# A nanobody against a helical site on a Bradyrhizobium amidase

The site considered here, on an amidase from Bradyrhizobium, poses a problem of mixed chemistry. Its helices display leucine, alanine and phenylalanine among charged and amide side chains, so a binder must cover a nonpolar surface without leaving its polar neighbours cut off from both water and bonding partners. The binder is a 119-residue nanobody. All structures and outcomes below are computed predictions, plausible but untested by measurement.

The target sequence, possibly one domain of the protein: MTMGLKRKRFKQKDSLETRLTQFARDMRRRADQKPPGDQRDAFLKRAYNADQAIDLERQLREHR

The starting nanobody: QWQLVESGGGLVQAGGSLRLSCTASGFGVRIEPAGWYRQTAGNEREWVAFIGVDGFTFYADSVKGRFTISRDNAKNTVYLQMNSLKPEDTAVYYCAARLSSGGRYAPYWGQGTPVTVSS

The two are predicted to dock like this:
Amino acid sequence: MTMGLKRKRFKQKDSLETRLTQFARDMRRRADQKPPGDQRDAFLKRAYNADQAIDLERQLREHR
Amino acid sequence: QWQLVESGGGLVQAGGSLRLSCTASGFGVRIEPAGWYRQTAGNEREWVAFIGVDGFTFYADSVKGRFTISRDNAKNTVYLQMNSLKPEDTAVYYCAARLSSGGRYAPYWGQGTPVTVSS
Repeated sequence: MTMGLKRKRFKQKDSLETRLTQFARDMRRRADQKPPGDQRDAFLKRAYNADQAIDLERQLREHR
Repeated sequence: QWQLVESGGGLVQAGGSLRLSCTASGFGVRIEPAGWYRQTAGNEREWVAFIGVDGFTFYADSVKGRFTISRDNAKNTVYLQMNSLKPEDTAVYYCAARLSSGGRYAPYWGQGTPVTVSS
């Protein structure tokens, strides 16, 4: 029995990019449910900040 | 020239705690989104924790509940508080961030700080 070996072949965890993408989508959905105003703007800002983080994650994978 | 510098790594017994710091240096530079990554010999660098500009956070499943990422913008520093450490947390820890000044920005990696958790 070789405990631990099978874990290297099990790569089902979501990447950071995937989690940031879903977060941005969720924030935009919540914004769409709000009238124009501070609450809507806060959700949109969170979504924009997540987009910038996705950009960073992609650049880091490129070693730049 | 802009850089990120990690500190706080070392040797600690299982169950112990460490706090890592990652400080940006350079004229007028600010840390934008940032994260912590770790790497063991022979393996790919894996994401550990992330913090956005507005303070939202994400954690890898393996560290959630034990690690906390935070930022202090006045000190241009991002932290990783690591509690309830396990031998499998042994790795070289890297911070990474987008740094900006004025209208310019670019991604940076720190040099890495080794953490060893003994049983």

Numbering runs sequentially along each chain and follows no antibody scheme. Residues belong to the binder unless marked as the target's. Each variant is made from, and compared with, the best design so far, called the template.

## The surfaces around target L56 and F23

Consider first P33G with R98L. In CDR1, P33 rests against target A53 and L56, and R98 in CDR3 reaches the same leucine. The pair is predicted to hurt binding and is dropped. The variant cannot be placed reliably on the target, so its contacts offer no explanation, although exchanging proline for glycine may loosen the loop.

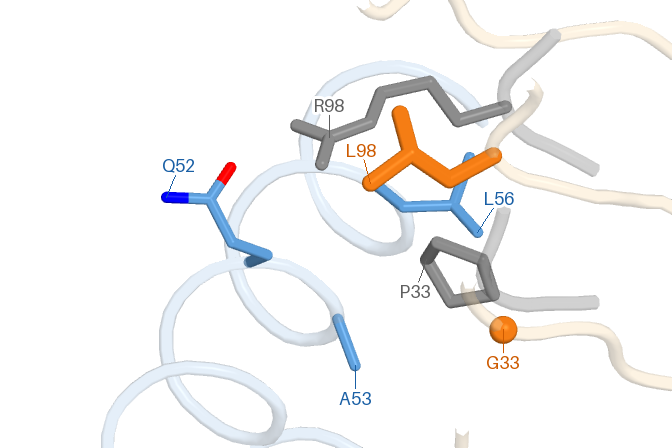
R98L and P33G near target Q52, A53 and L56, with old side chains in gray, new ones in orange and target residues in blue. Here and below, any dashes link polar atoms that lie close in one sampled model; the discussion ignores those that don't recur across predictions.

In CDR2, F56 touches target F23, while F58 spans target R19, L20 and F23. Here is what F56G with F58Y does to the binder: it lowers predicted affinity, and the template stands. The binding geometry is again uncertain. Removing a ring beside target F23 is a plausible cost, but it cannot be separated from adding a hydroxyl at position 58.

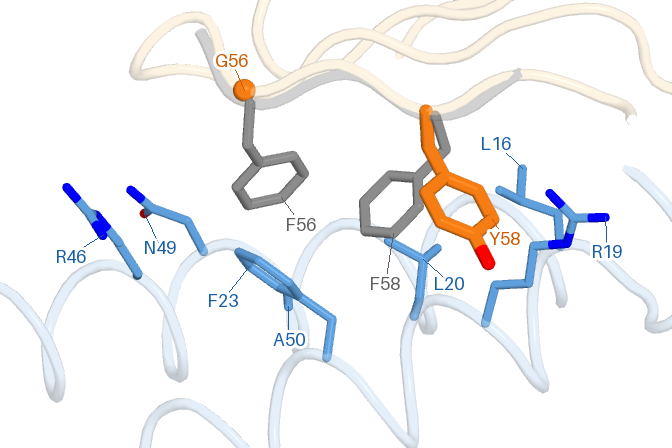
F58Y and F56G, laid onto the template's pose, near target R19, L20 and F23.

P33L and P107F replace two prolines, the first against target A53 and L56 and the second against target Q59. Following these mutations, the target is expected to be bound less well, and neither is kept. L33 trades target A53 for Q52, and F107 adds target L56. Any gain from bulk may be outweighed by lost loop rigidity.

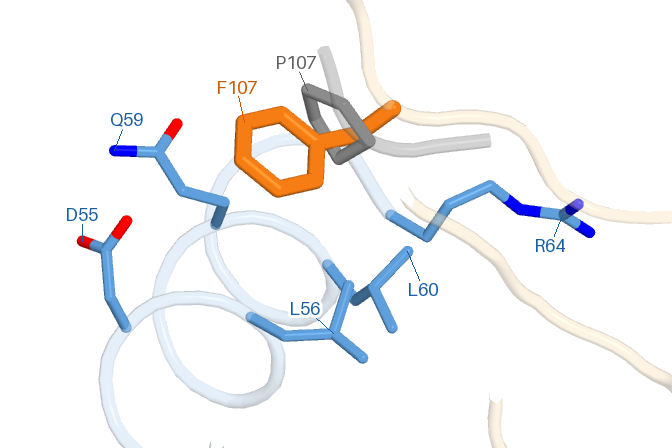
P107F beside target L56, Q59 and L60.

A34V alters a residue that only grazes target L56, and F56Y adds a hydroxyl to the ring beside target F23. Introducing both raises predicted affinity, and this variant becomes the template. Y56 keeps its partner, while V34 makes no lasting contact. V53 now meets target N49, although Y37 leaves target L60 and D61 approaches the like-charged target D14. The tyrosine may suit a partly exposed edge, or the valine may support the loop from within.

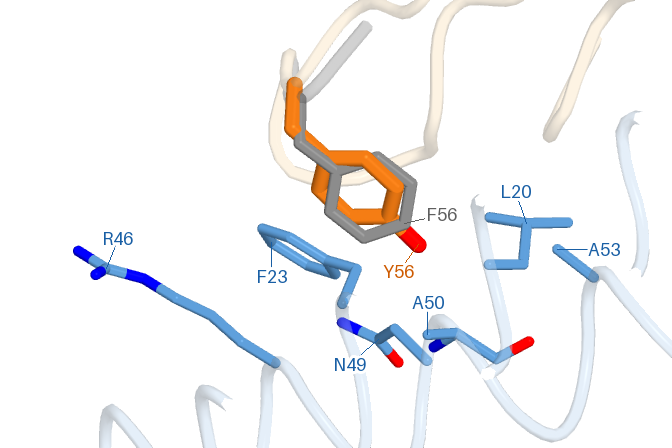
F56Y near target F23, R46 and N49.

F50 lies against target L16, L20 and A53, and R98 against target L56. Variant F50Y/R98M is classed by the prediction as affinity-lowering and is set aside. Both new residues retain those partners, but V53 loses target N49. Burying a hydroxyl among nonpolar groups could be costly, as could removing the arginine's charge.

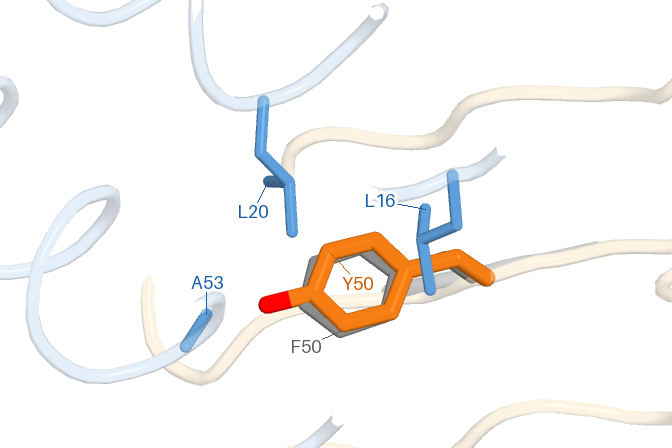
F50Y among target L16, L20 and A53.

## Target N49 and the adjoining nonpolar face

Consider next E32S with V53S, where E32 has no persistent partner and V53 leans on target N49. Together they leave predicted binding about unchanged, so the template stays. S32 remains free of the target, and S53 forms a hydrogen bond to the same asparagine. A polar contact seems able to stand in for a nonpolar one here.

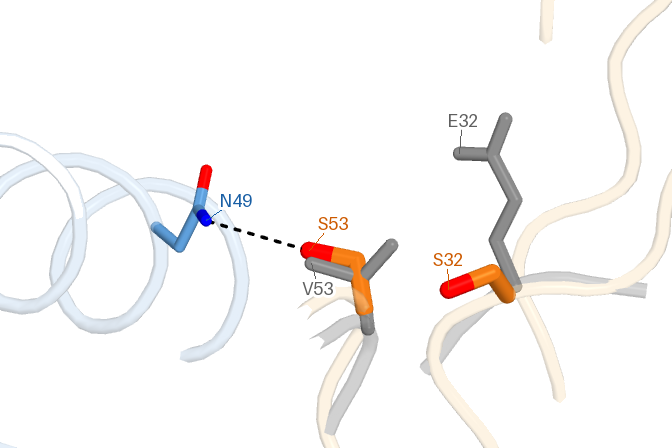
V53S and E32S, shown with target N49.

G52L, V53T and A106G change three residues, of which only V53 has a steady partner, target N49. Their joint effect is to raise computed affinity, and all three enter the template. L52 reaches target N49 and A50, while T53 and G106 just brush target N49 and Q59, respectively. D54 gains a salt bridge to target R46, Y37 regains target L60, and F50 shifts from target L20 to L56. Leucine plausibly fills space that glycine leaves empty, though the gain belongs to the set.

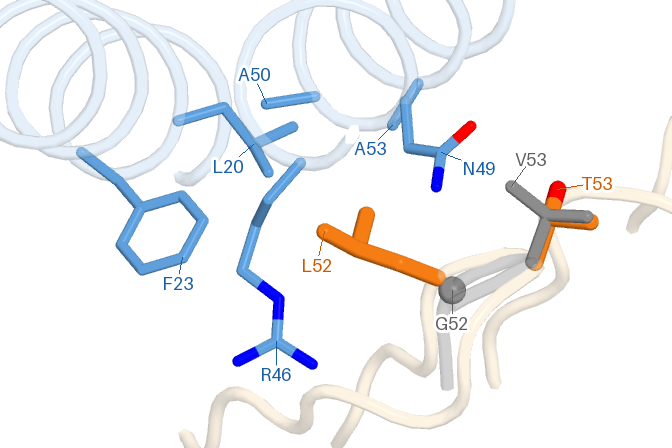
G52L and V53T near target F23, R46, N49 and A50.

The next variant combines F50W, F58V and R98Y. In the template, F50 covers target L16, A53 and L56, and F58 covers target L20 and F23. R98 lies along target L56, with a salt bridge to target D55 and a hydrogen bond to target Q59. Following the mutations, weaker binding is predicted, and the template is retained.

W50 extends to target E57 and L60, but V58 exchanges its former partners for target L16 and R19. Y98 offers target D55 only a hydrogen bond. The larger ring at position 50 apparently fails to repay the losses of aromatic cover and charge pairing, and may itself crowd the interface.

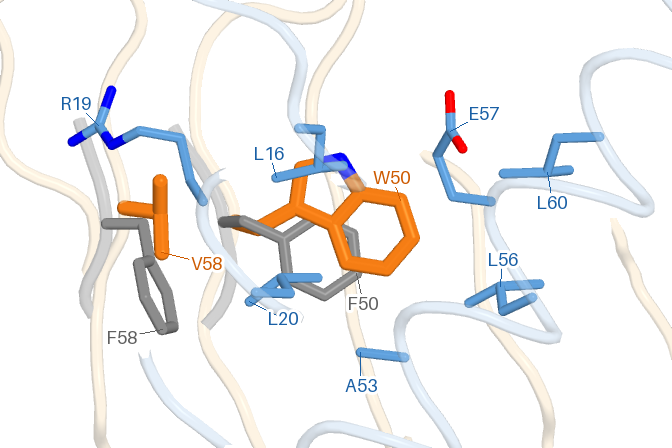
F50W and F58V against target L16, R19, L20, L56 and L60.

T53P, S101Y and G106S affect peripheral residues: T53 skims target N49, G106 skims target Q59, and S101 has no stable contact. Introducing them keeps modelled affinity roughly level, and they are not adopted. P53 sits more firmly against target N49, while Y101 and S106 stay clear. L52 gains target F23 and R98 bonds to target Q52, but R104 loses its bond to that glutamine and P107 leaves target L60. These changes may cancel.

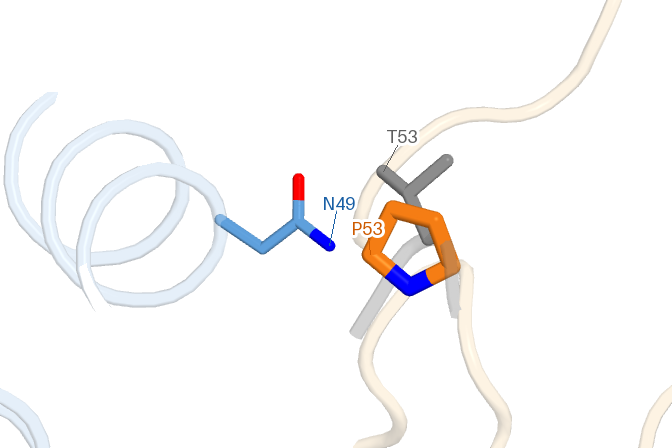
T53P beside target N49.

Variant P33E/T53P replaces the proline on target A53 and L56 along with the threonine that skims target N49. It is predicted to be affinity-enhancing and becomes the template. E33 keeps both partners, presumably through its methylene groups, P53 settles against target N49, and L52 again reaches target F23. Proline may help shape CDR2, since that leucine contact appears in both variants carrying it, but neither mutation is tested alone.

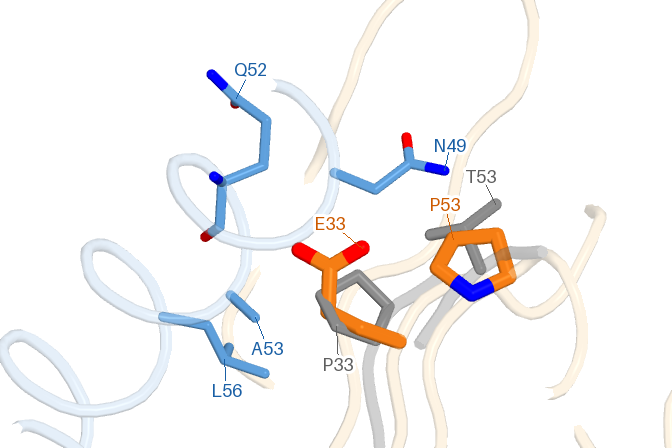
P33E and T53P along target N49, Q52, A53 and L56.

## CDR2 and the charged border

Now take Y56I with F58N. Both original rings touch target F23, and F58 also touches target L20. The pair is predicted to hurt binding severely and is discarded. I56 still meets target F23, but N58 contacts only target L16. L52 loses target F23, P53 loses target N49, and E33 loses target L56. Such widespread losses suggest that the aromatic pair helps seat the neighbouring loops.

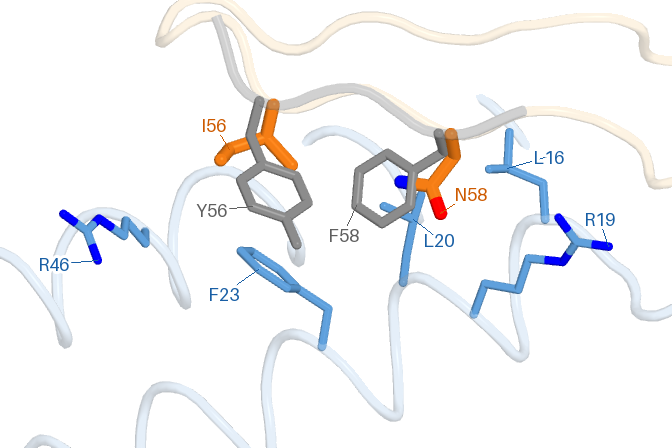
F58N and Y56I near target L16, L20 and F23.

F50W enlarges the ring on target L16, A53 and L56, and Y59D changes a residue whose backbone bonds to target R19. What they do together is lower predicted affinity, leaving the template in place. The backbone bond survives and W50 adds target L60, but R104 parts from target Q52. Every variant with a larger ring at position 50 has fared worse, which hints at a space sized for phenylalanine, although each carries other mutations.

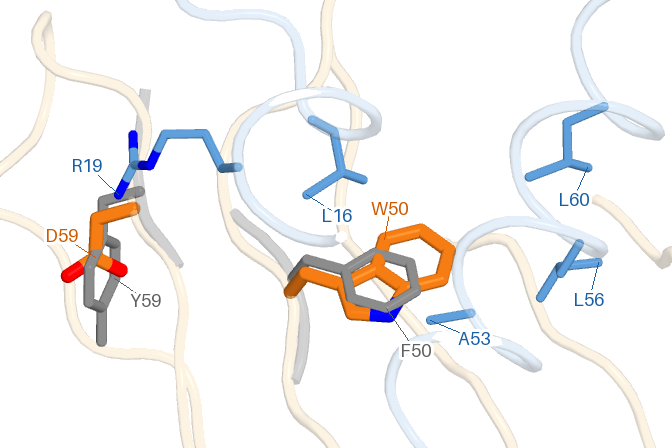
F50W and Y59D with target L16, R19, A53, L56 and L60.

D54K reverses the charge paired with target R46, while G106E replaces the glycine lightly touching target Q59. Following these mutations, the target is expected to be held less well than by the template, which stands. K54 loses the salt bridge and lies near target K45, and E106 finds no steady partner. K64 also approaches target R19, and L52 and P53 lose their contacts. Repulsion along this basic edge is a likely contributor.

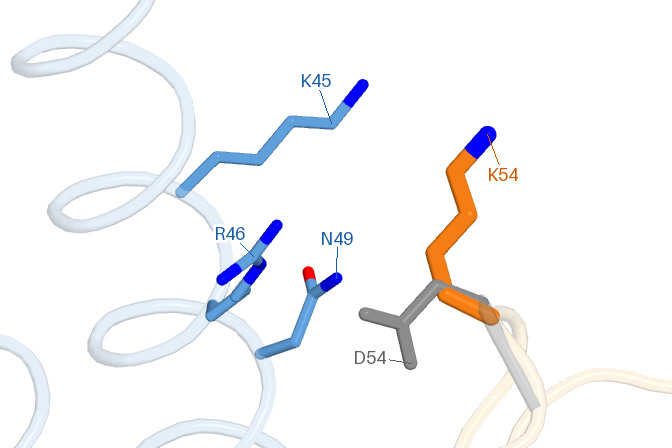
D54K near target K45, R46 and N49.

P53Y, Y59E and R98V alter the proline on target N49, the residue bonded through its backbone to target R19, and the arginine engaging target D55, L56 and Q59. Introducing them sharply lowers predicted affinity, and none is kept. Y53 hardly reaches its partner, E59 preserves the backbone bond, and V98 retains only target L56. Losing the arginine's polar interactions probably matters, though the other mutations may share the cost.

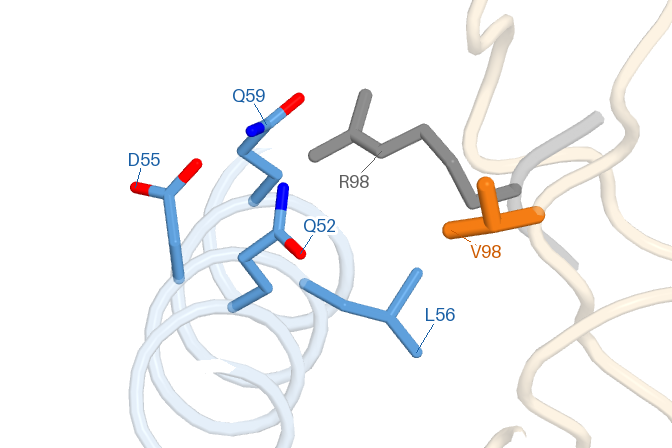
R98V beside target Q52, D55, L56 and Q59.

D54 pairs with target R46, the Y59 backbone bonds to target R19, and R104 lies against target Q52 and hydrogen-bonds to it. Variant D54G/Y59L/R104Y is computed to be affinity-lowering and is not carried forward. G54 merely grazes target N49, and Y104 has no lasting contact. L59 keeps the backbone bond, so the lost polar side-chain interactions are the more evident explanation.

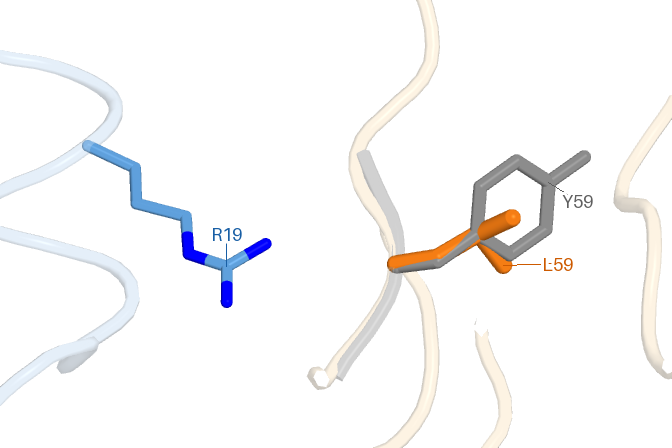
Y59L beside target R19.

## CDR1 and CDR3 along target Q52 to H63

Turn to E33L with P107N. E33 contacts target A53 and L56, and P107 now lies across target L56, Q59, L60 and H63. The pair makes little difference to predicted binding, and the template remains. L33 adds target Q52, while N107 keeps target L56 and hydrogen-bonds to target Q59. R98 loses its bond to target Q59, and R104 leaves target Q52. The new residues may compensate by taking over these glutamines.

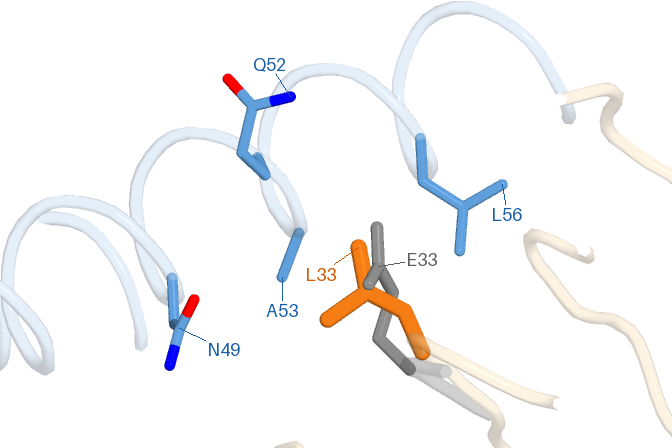
E33L near target Q52, A53 and L56.

E33P and G106A restore starting residues and are combined with S101Y. Beforehand, E33 touches target A53 and L56, G106 brushes target Q59, and S101 has no steady partner. Their effect is to lower modelled affinity, and the variant is dropped. P33 keeps the same partners, and Y101 and A106 make no stable contact. R98 loses its bond to target Q59 and R104 leaves target Q52, but the preceding variant tolerates both losses, so the contacts do not fully explain the result.

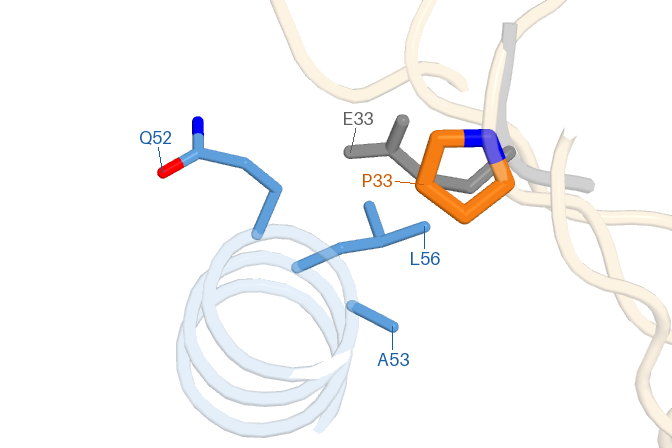
E33P against target Q52, A53 and L56.

## The interface as a whole

The best design is the template established by P33E/T53P, which is predicted to bind far better than the starting nanobody. Relative to the start, it carries P33E, A34V, G52L, V53P, F56Y and A106G.

Its sequence: QWQLVESGGGLVQAGGSLRLSCTASGFGVRIEEVGWYRQTAGNEREWVAFILPDGYTFYADSVKGRFTISRDNAKNTVYLQMNSLKPEDTAVYYCAARLSSGGRYGPYWGQGTPVTVSS

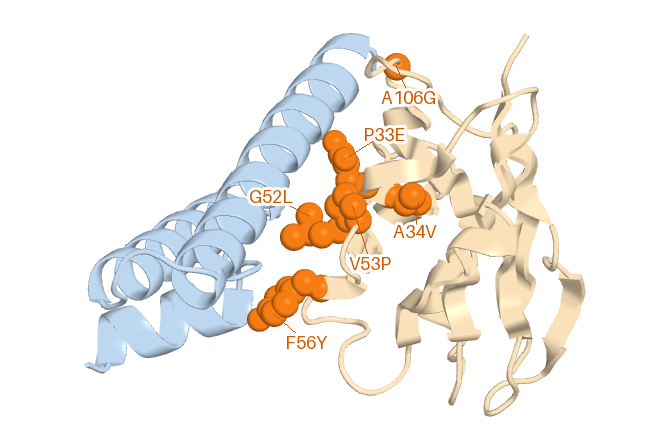
The final complex, with the target in pale blue, the binder in pale orange and side chains that differ from the start as orange spheres.

The predictions favor a broad nonpolar contact surface with charge pairing at its borders. Aromatic Y56 and F58 join aliphatic L52 around target F23, while F50 covers target L16, A53 and L56. The framework contributes W47 on target L16 and R19, and Y37 and W109 on target L60. At the borders, the favored pairings are acidic D54 and D61 with target R46 and R19, and basic R98 with target D55.

Position 53 appears to accept several compact side chains. Position 33 does well with glutamate, though leucine is tolerated alongside N107, and position 59 bonds through its backbone with every side chain tried. Because the mutations come in groups, individual preferences remain inferences. With that limit, the predictions argue against enlarging F50, stripping the rings from positions 56 and 58, removing or reversing the charge at 54, and replacing R98 with a neutral residue.